The target is the flagellar protein FliS from a Planctomycetaceae bacterium, and the binder is a nanobody.

Target sequence: MKAHLKYQQNAIQSWMRIDMLLYIYDKTVQYTQTGIQLIESGRTQELPMARLQLQKAIVVITDGLDQDGGELPMNIRRLCLFILDLIRGESATDWKTALELLTELREGFQSIEQEARELECRGVIRGLDPVRG
Starting binder sequence: QVQLVESGGGLVQAGGSLRLSCGASGTTFSTFYVGWYRQASGKQRELVASINLFGATKYADSVKGRFTISRDNAKNTVYLQMNSLKPEDTAVYYCKALIFDGDTARHYWGQGTQVTVSS

In silico complex, binder last:
């Protein structure tokens, strides 16, 4: 198989995974909000389940970023590791910091998806069409 | 130790331009979030522009179309290009960045650089 065809196929798969990652980011925001509510209401017996759900979602995010091994996936992974450290405890402040970071990640991916779709609709980019390569 | 340093401030006539720079030592400066904030005398510090690790930018309404934030990861530097400056833009400008120190991320503030726009 020629390398440029495989590269284009991988780029299409990565682009489709952007939609899945945006969904997963939305879930991480929801799980983090749930954890904050549990901590602030004193329901910390229920926190381990919310933490596990959030941890699993973050692992999905990191798995989705390994395809290129470039600077952006590496930096997102570093941020995700920091978030995983923040949510180990029961500090509402740490969980709120995690929420801020995950919200910014979600907004960042939304901007990338919106820009890519706008350029595709206007016929500016064709890097997402493997049949032409 | 990571330190943020702003530069590029000064006195400029209304309608003029300035380019602010924010630099940091270390390899993690460009990883997550850099924001430019400003504080006019007697007022609260406000966000002017920000750029995240994906390159997505945000701007205060008062500066949209006049200011542009950009990042040069190779130089570990973030810029704020300020065009069509108005006297209302007079303030001390600060950069704020989320920077790793080992496995721990912390927010750092620069010391600030004065921008004065004369009418």
């Amino acid at each position: 198989m020629k390398a440029h065809l495989k590269y284009q196929q991988n780029a299409i798969q990565s682009w489709m995974r952007i939609d899945m990652l945006l969904y997963i980011y939305d879930k991480t925001v929801q799980y983090t909000q749930t954890g904050i509510q549990l901590i602030e209401s004193g329901r910390t017996q229920e926190l381990p389940m919310a933490r596990l759900q959030l941890q699993k979602a973050i692992v999905v995010i990191t798995d989705g970023l390994d395809q290129d091994g470039g600077e952006l996936p590496m930096n997102i992974r570093r941020l995700c590791l920091f978030i995983l450290d923040l949510i180990r405890g029961e500090s509402a402040t740490d969980w709120k910091t995690a929420l801020e970071l995950l919200t910014e990640l979600r907004e960042g991916f939304q901007s990338i998806e919106q820009e890519a779709r706008e350029l595709e609709c206007r016929g500016v980019i064709r890097g997402l069409d493997p049949v032409r390569g | 130790q990571v330190q943020l340093v702003e530069s590029g401030g000064g006195l400029v006539q209304a309608g003029g331009s300035l380019r602010l720079s924010c630099g940091a030592s270390g390899t993690t400066f460009s990883t997550f979030y850099v924001g430019w904030y400003r504080q006019a005398s007697g007022k609260q510090r406000e966000l002017v522009a920000s750029i995240n690790l994906f390159g997505a930018t945000k701007y205060a309404d008062s500066v949209k179309g006049r200011f542009t934030i950009s990042r040069d990861n190779a130089k570990n530097t973030v810029y704020l290009q300020m065009n069509s400056l108005k006297p209302e833009d007079t303030a001390v400008y600060y950069c704020k960045a989320l920077i790793f120190d080992g496995d721990t991320a912390r927010h750092y503030w620069g010391q600030g650089t004065q921008v004065t726009v004369s009418s």

Every structure and every verdict below is computed, and nothing here has been measured in a laboratory. Residues are numbered sequentially along each chain, not by an antibody scheme.

### Step 1: L53K/F54L

Q: In the binder's CDR2, L53 rests against the target's L72 and I76. Its neighbor F54 covers those two plus L105, G108, F109 and I112. What happens when L53 becomes lysine and F54 becomes leucine?

A: The pair is predicted to be harmful, so the starting design remains the best design so far. The model finds no trustworthy placement for K53 or L54. A likely reason is that lysine brings a charge to a greasy patch.

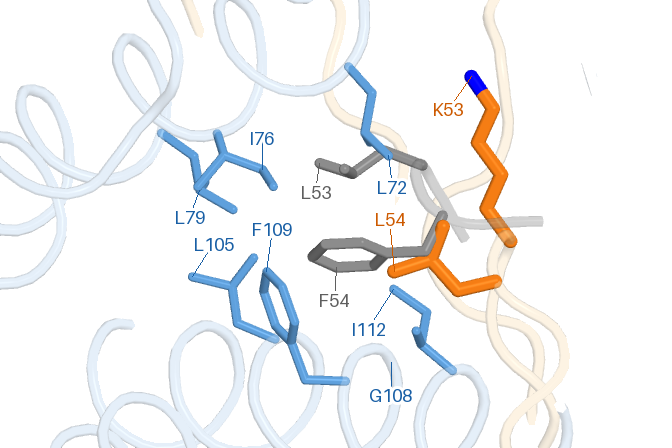
F54L and L53K near the target's L72, I76, L105 and F109, with old side chains gray, new ones orange and target residues blue. Here and below, any dashes link polar atoms that lie close in one sampled model; the text counts only contacts that most of the models share.

### Step 2: F29L/Y33G

Q: Both swaps are in CDR1. F29 has no lasting contact with the target, while Y33 lies against the target's E104. Does the binder need that tyrosine?

A: Apparently not: the pair is predicted to be very helpful, and both swaps are carried forward. G33 only grazes E104, and L29 still touches nothing. Elsewhere, the binder's N52 gains an H-bond to S111 and H107 settles against E100, though F54 loses I76 and L105. Removing a bulky side chain may let the surrounding loops fit better, but the two swaps are not separated.

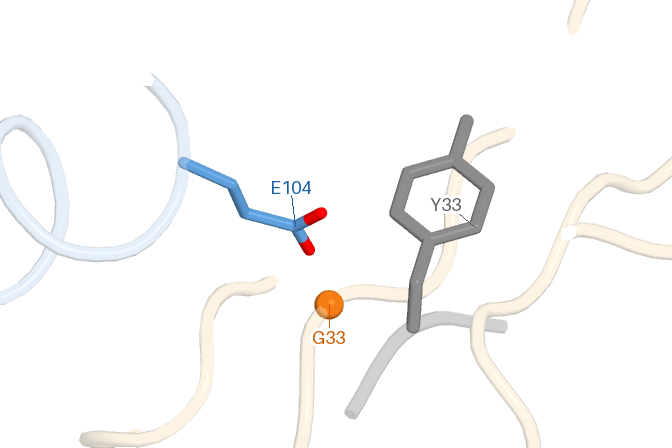
Y33G beside the target's E104.

### Step 3: A56R/L98I/F100W

Q: A56 in CDR2 makes slight contact with the target's S111. In CDR3, L98 sits against L79 and L101, and F100 against R78 and L79. Can these places take an arginine, an isoleucine and a tryptophan?

A: Together they are predicted to be very harmful, and the best design so far is unchanged. None of the three new residues gets a reliable position. Arginine and tryptophan both add bulk, which may be hard to fit here, but the trio hides which swap matters most.

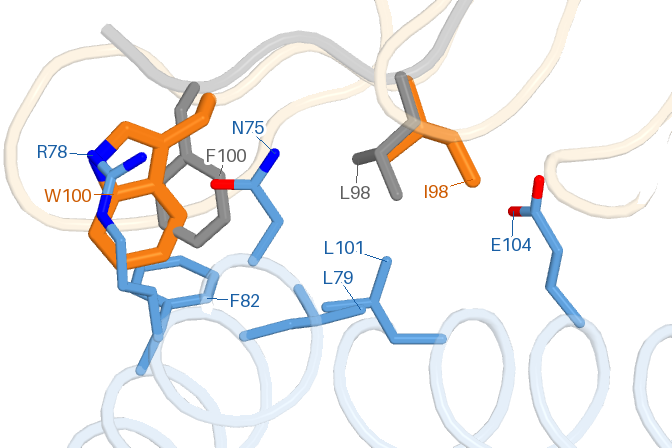
L98I and F100W laid onto the earlier design's pose, near the target's R78, L79, F82 and L101.

### Step 4: F32L/F100L/T104V

Q: F32 in CDR1 touches the target's N75 and L79, F100 touches R78 and L79, and T104 in CDR3 touches F82. What if two aromatics become leucine and the threonine becomes valine?

A: The set is predicted to be harmless, neither gain nor loss, and it is not carried forward. L32 keeps N75, L100 meets N75 and R78, and V104 stays on F82. F54 also gains a backbone H-bond to Q8. All three new side chains are greasy, which probably suits this mostly greasy surface well enough.

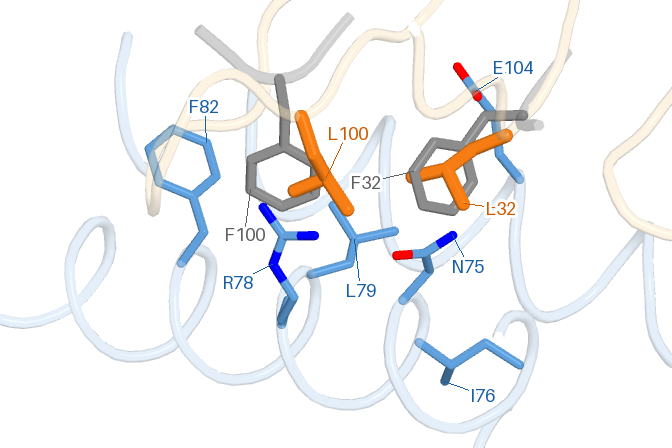
F100L and F32L near the target's N75, R78, L79 and F82.

### Step 5: G33P/F54W/F100L/D103T

Q: G33 grazes the target's E104, and D103 in CDR3 grazes F82. F54 covers W15, L72, G108, F109 and I112, while F100 lies on R78 and L79. Would proline, tryptophan, leucine and threonine do better?

A: This set is predicted to be very harmful, and the best design so far stands. The whole binder shifts. W54 covers L72, I76, L105, G108, F109 and I112, P33 meets E104, L100 moves to F82, and T103 makes only slight contacts. New H-bonds form too, including T31 to R78, but H107 loses both E100 and E104. Proline is rigid and may disturb CDR1; the contact list alone does not explain the size of the drop.

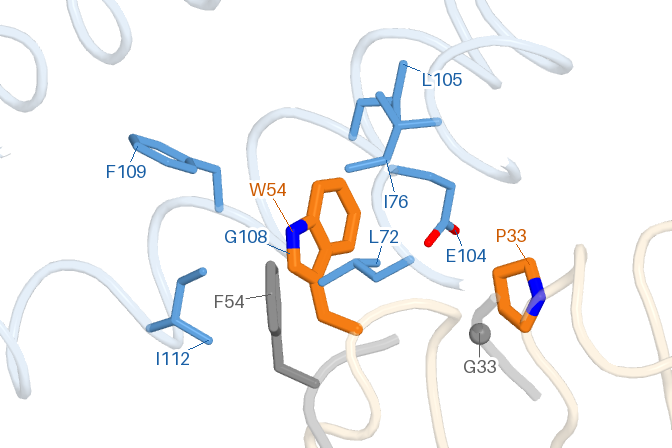
F54W and G33P near the target's L72, E104, L105, F109 and I112.

### Step 6: F32L/L53I/T104V

Q: F32L and T104V return, now with L53I. F32 touches the target's N75 and L79, L53 touches L72, I76 and G108, and T104 touches F82. What does this combination do?

A: It is predicted to be helpful, and all three swaps are carried forward. L32 rests on N75, I53 reaches L72, N75 and L105, V104 keeps F82, and F54 regains I76. Isoleucine keeps position 53 greasy while changing its shape, which may improve the fit, though no trial tests it alone.

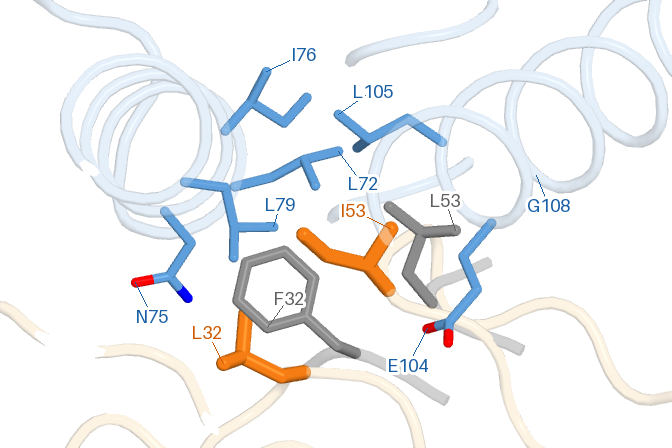
L53I and F32L near the target's L72, N75, L79 and L105.

### Step 7: T31L/I53K/G102Y

Q: T31 in CDR1 H-bonds to the target's E71 and N75 and lies against E71. I53 covers L72, N75 and L105, and G102 in CDR3 makes a backbone H-bond to R78. How do leucine, lysine and tyrosine fare in their places?

A: They are predicted to be very harmful, so the best design so far holds. No new residue has a dependable position. As in step 1, a charged lysine at 53 faces greasy neighbors, a plausible part of the trouble.

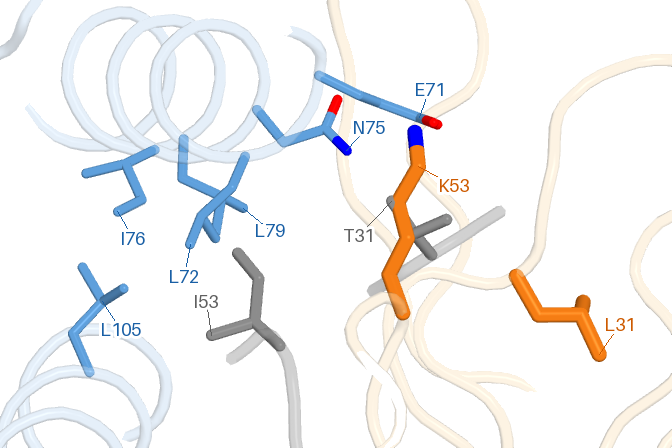
I53K and T31L laid onto the earlier design's pose, near the target's E71, L72, N75 and L105.

### Step 8: F54V/A105W

Q: F54 covers the target's L72, I76, G108, F109 and I112, while the small A105 in CDR3 touches F82. What if the large residue shrinks and the small one grows?

A: The exchange is predicted to be very harmful and is dropped. V54 loses L72 and I76. W105 gains N75 and L79 alongside F82, and S30 gains an H-bond to N75, yet T31 and F100 each lose contacts. Valine is probably too small to fill phenylalanine's place.

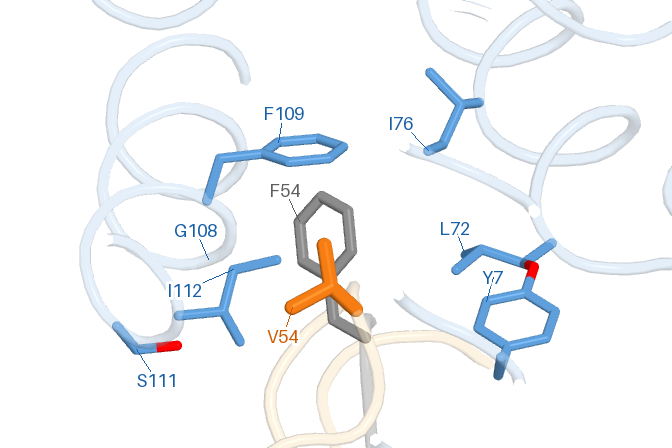
F54V near the target's L72, I76, G108, F109 and I112.

### Step 9: F54L/G55D

Q: F54 has the same five partners as before, and its neighbor G55 has no steady contact with the target. Can leucine and aspartate serve here?

A: The pair is predicted to be very harmful, and neither swap is kept. L54 loses only I76, D55 meets H4, and K58 gains a salt bridge with E107. Against that, N52 loses its H-bond to S111, and T31 loses contacts with E71 and N75. Leucine lacks phenylalanine's aromatic ring, which may matter, but D55 came with it.

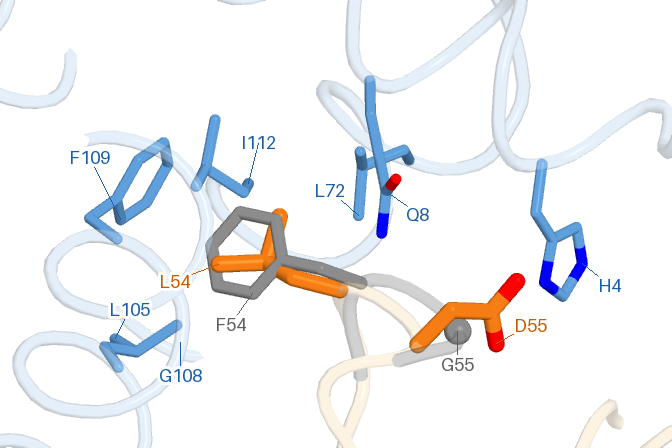
F54L and G55D near the target's H4, L72, G108, F109 and I112.

### Step 10: T31Y/I53M/K96N/V104W

Q: T31 H-bonds to the target's E71 and N75, I53 covers L72, N75 and L105, K96 in CDR3 grazes E100, and V104 sits on F82. What do tyrosine, methionine, asparagine and tryptophan change?

A: The set is predicted to be very harmful, leaving the best design so far in place. The binder shifts; Y31 and N96 have no steady contact, while M53 touches L72, I76 and L105 and W104 keeps F82. G102 loses its backbone H-bond to R78. The large tyrosine and tryptophan may force the shift.

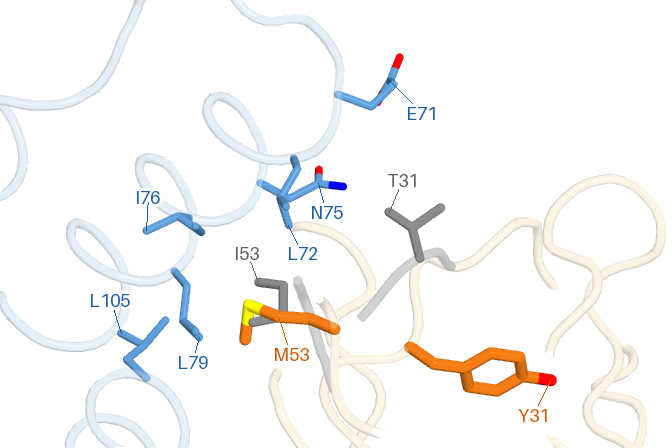
I53M and T31Y near the target's E71, L72, N75 and L105.

### Step 11: F54R/L98M/A105D

Q: F54 covers five target residues from L72 to I112, L98 lies on L79 and L101, and A105 touches F82. What follows from arginine, methionine and aspartate?

A: They are predicted to be very harmful and are not kept. The model cannot place any of the three with confidence. Two of them put charges where the target is largely greasy, a likely problem.

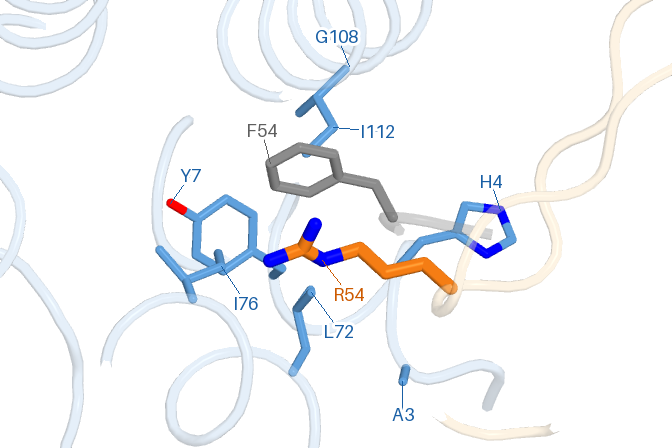
F54R laid onto the earlier design's pose, near the target's H4, L72, I76, G108 and I112.

### Step 12: N52G/L98K

Q: N52 in CDR2 H-bonds to the target's S111, and L98 sits against L79 and L101. Can glycine and lysine replace them?

A: The pair is predicted to be very harmful, and the best design so far stays. Neither new residue has a reliable pose. Lysine's charge probably suits two leucines poorly, although the lost asparagine may matter as well.

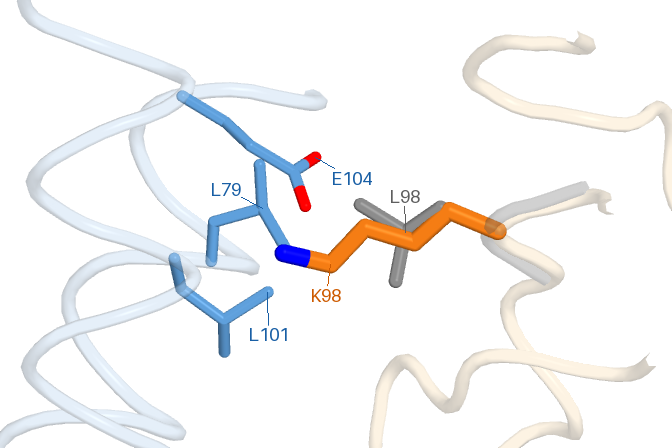
L98K laid onto the earlier design's pose, near the target's L79, L101 and E104.

### Step 13: L32Y/G55D/A105V

Q: L32 rests on the target's N75, G55 touches nothing steadily, and A105 touches F82. How are tyrosine, aspartate and valine received?

A: The trio is predicted to be very harmful and goes no further. With no trustworthy pose, the contacts cannot say why. D55 adds a charge, as it did in step 9, and that may contribute.

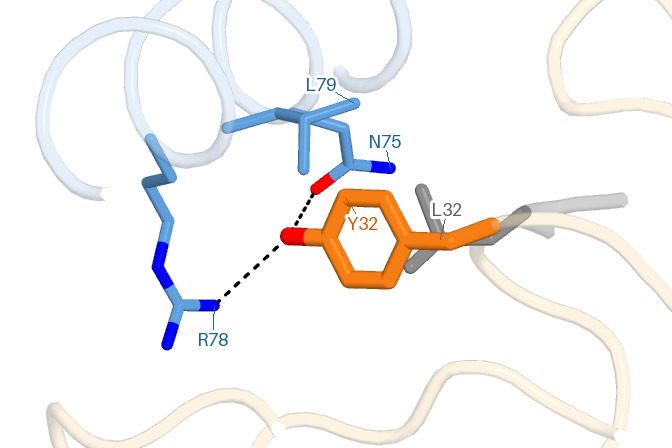
L32Y near the target's N75, R78 and L79.

### Step 14: L98V/A105F/H107K

Q: L98 lies on the target's L79 and L101, and A105 on F82. H107 in CDR3 rests against E100 and H-bonds to E104. What if they become valine, phenylalanine and lysine?

A: This set is predicted to be very harmful, so nothing changes. None of the new side chains is placed reliably. Lysine's charge should suit the two glutamates, so the changed sizes at 98 and 105 are likelier suspects.

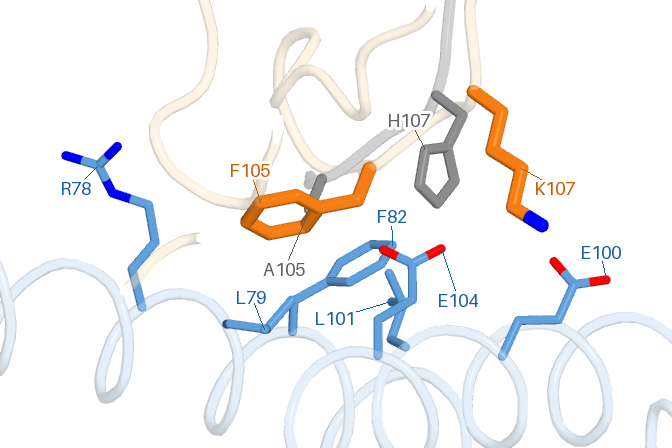
A105F and H107K near the target's F82, E100, L101 and E104.

### Step 15: T28D/S30T/G33A/F100L

Q: T28, S30 and G33 in CDR1 have no steady contact with the target, while F100 covers N75, R78 and L79. Do aspartate, threonine, alanine and leucine add anything?

A: The set is predicted to be helpful, and all four swaps are carried forward. T30 H-bonds to R78, A33 grazes E104, L100 keeps only R78, and D28 touches nothing. L32 regains L79, I53 meets E104 and F54 meets L105, while T31 loses contacts with E71 and N75. The new H-bond may help, but the credit is shared.

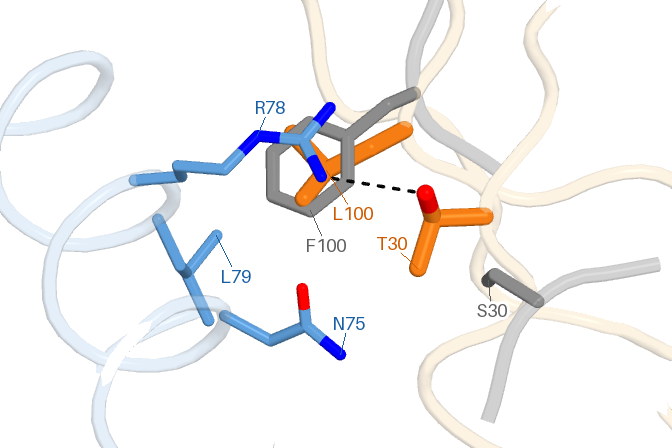
F100L and S30T near the target's N75, R78 and L79.

### Step 16: L32Q/L98I/L100V

Q: L32 now touches the target's N75 and L79, L98 touches L101, and L100 touches R78. Will glutamine, isoleucine and valine hold on?

A: They are predicted to be very harmful, and the best design so far remains. All three lack a dependable pose. Polar glutamine is probably a poor match for L79.

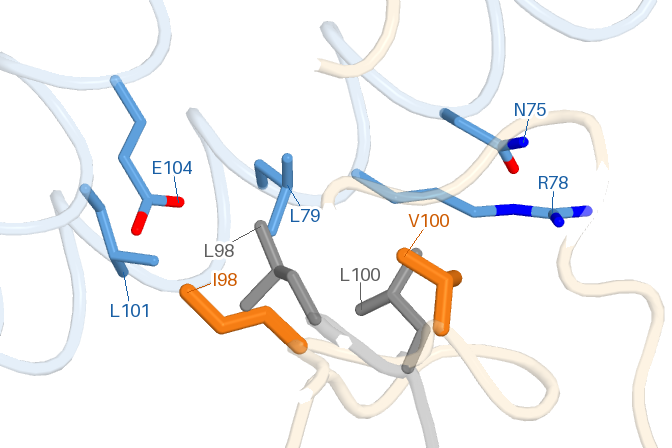
L100V and L98I near the target's R78, L79 and L101.

### Step 17: T30N/I53L/G102D

Q: T30 H-bonds to the target's R78, I53 lies on E104 and L105, and G102 makes a backbone H-bond to R78. What do asparagine, leucine and aspartate do?

A: Together they are predicted to be harmful, and they are not kept. N30 keeps its H-bond, L53 holds only L105, and D102 just grazes R78. D103 gains a salt bridge with R78, but L32 loses L79 and F54 loses L105. Those lost greasy contacts may outweigh the new salt bridge.

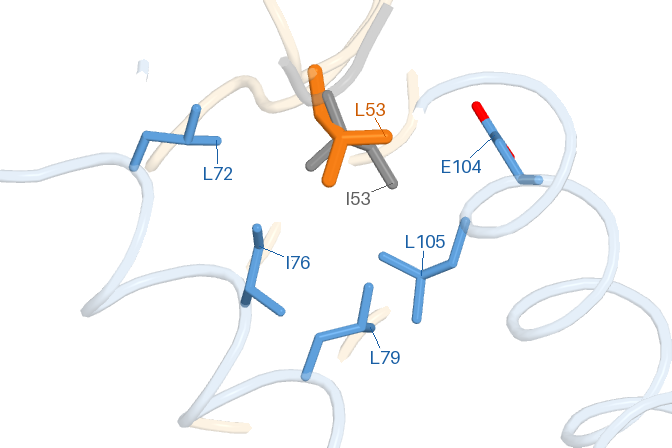
I53L near the target's L72, I76, E104 and L105.

### What this target wants from a binder

The best design overall is the one from step 15, predicted to be far better than the start.

Final binder sequence: QVQLVESGGGLVQAGGSLRLSCGASGTDLTTLAVGWYRQASGKQRELVASINIFGATKYADSVKGRFTISRDNAKNTVYLQMNSLKPEDTAVYYCKALILDGDVARHYWGQGTQVTVSS

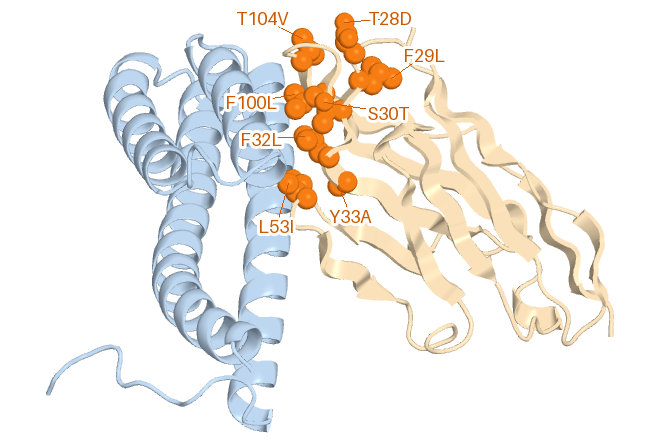
The whole final complex, with the target pale blue, the binder pale orange and the side chains that differ from the start as orange spheres.

Every step combined swaps, so these lessons are what the predictions favor, not proof for single residues.

The center is F54, against the target's I76, L105, G108, F109 and I112. Leucine, valine, tryptophan and arginine all appear there only in harmful sets, so keep phenylalanine. Position 53 favors a greasy side chain, with isoleucine in the best design; lysine fails in both of its trials.

In CDR3, keep L98 against L101 and the small A105 against F82, since every replacement tried at either came in a harmful set. Leucine at 100 and valine at 104 look suitable, while tryptophan at either arrives with harm. Leucine also suits position 32, and position 33 seems to prefer something small, glycine or alanine.

For polar contacts, favor T30 and G102 at R78, N52 at S111, and H107 at E100 and E104. Avoid charges facing the greasy patch, aspartate at 55, and added bulk at 105.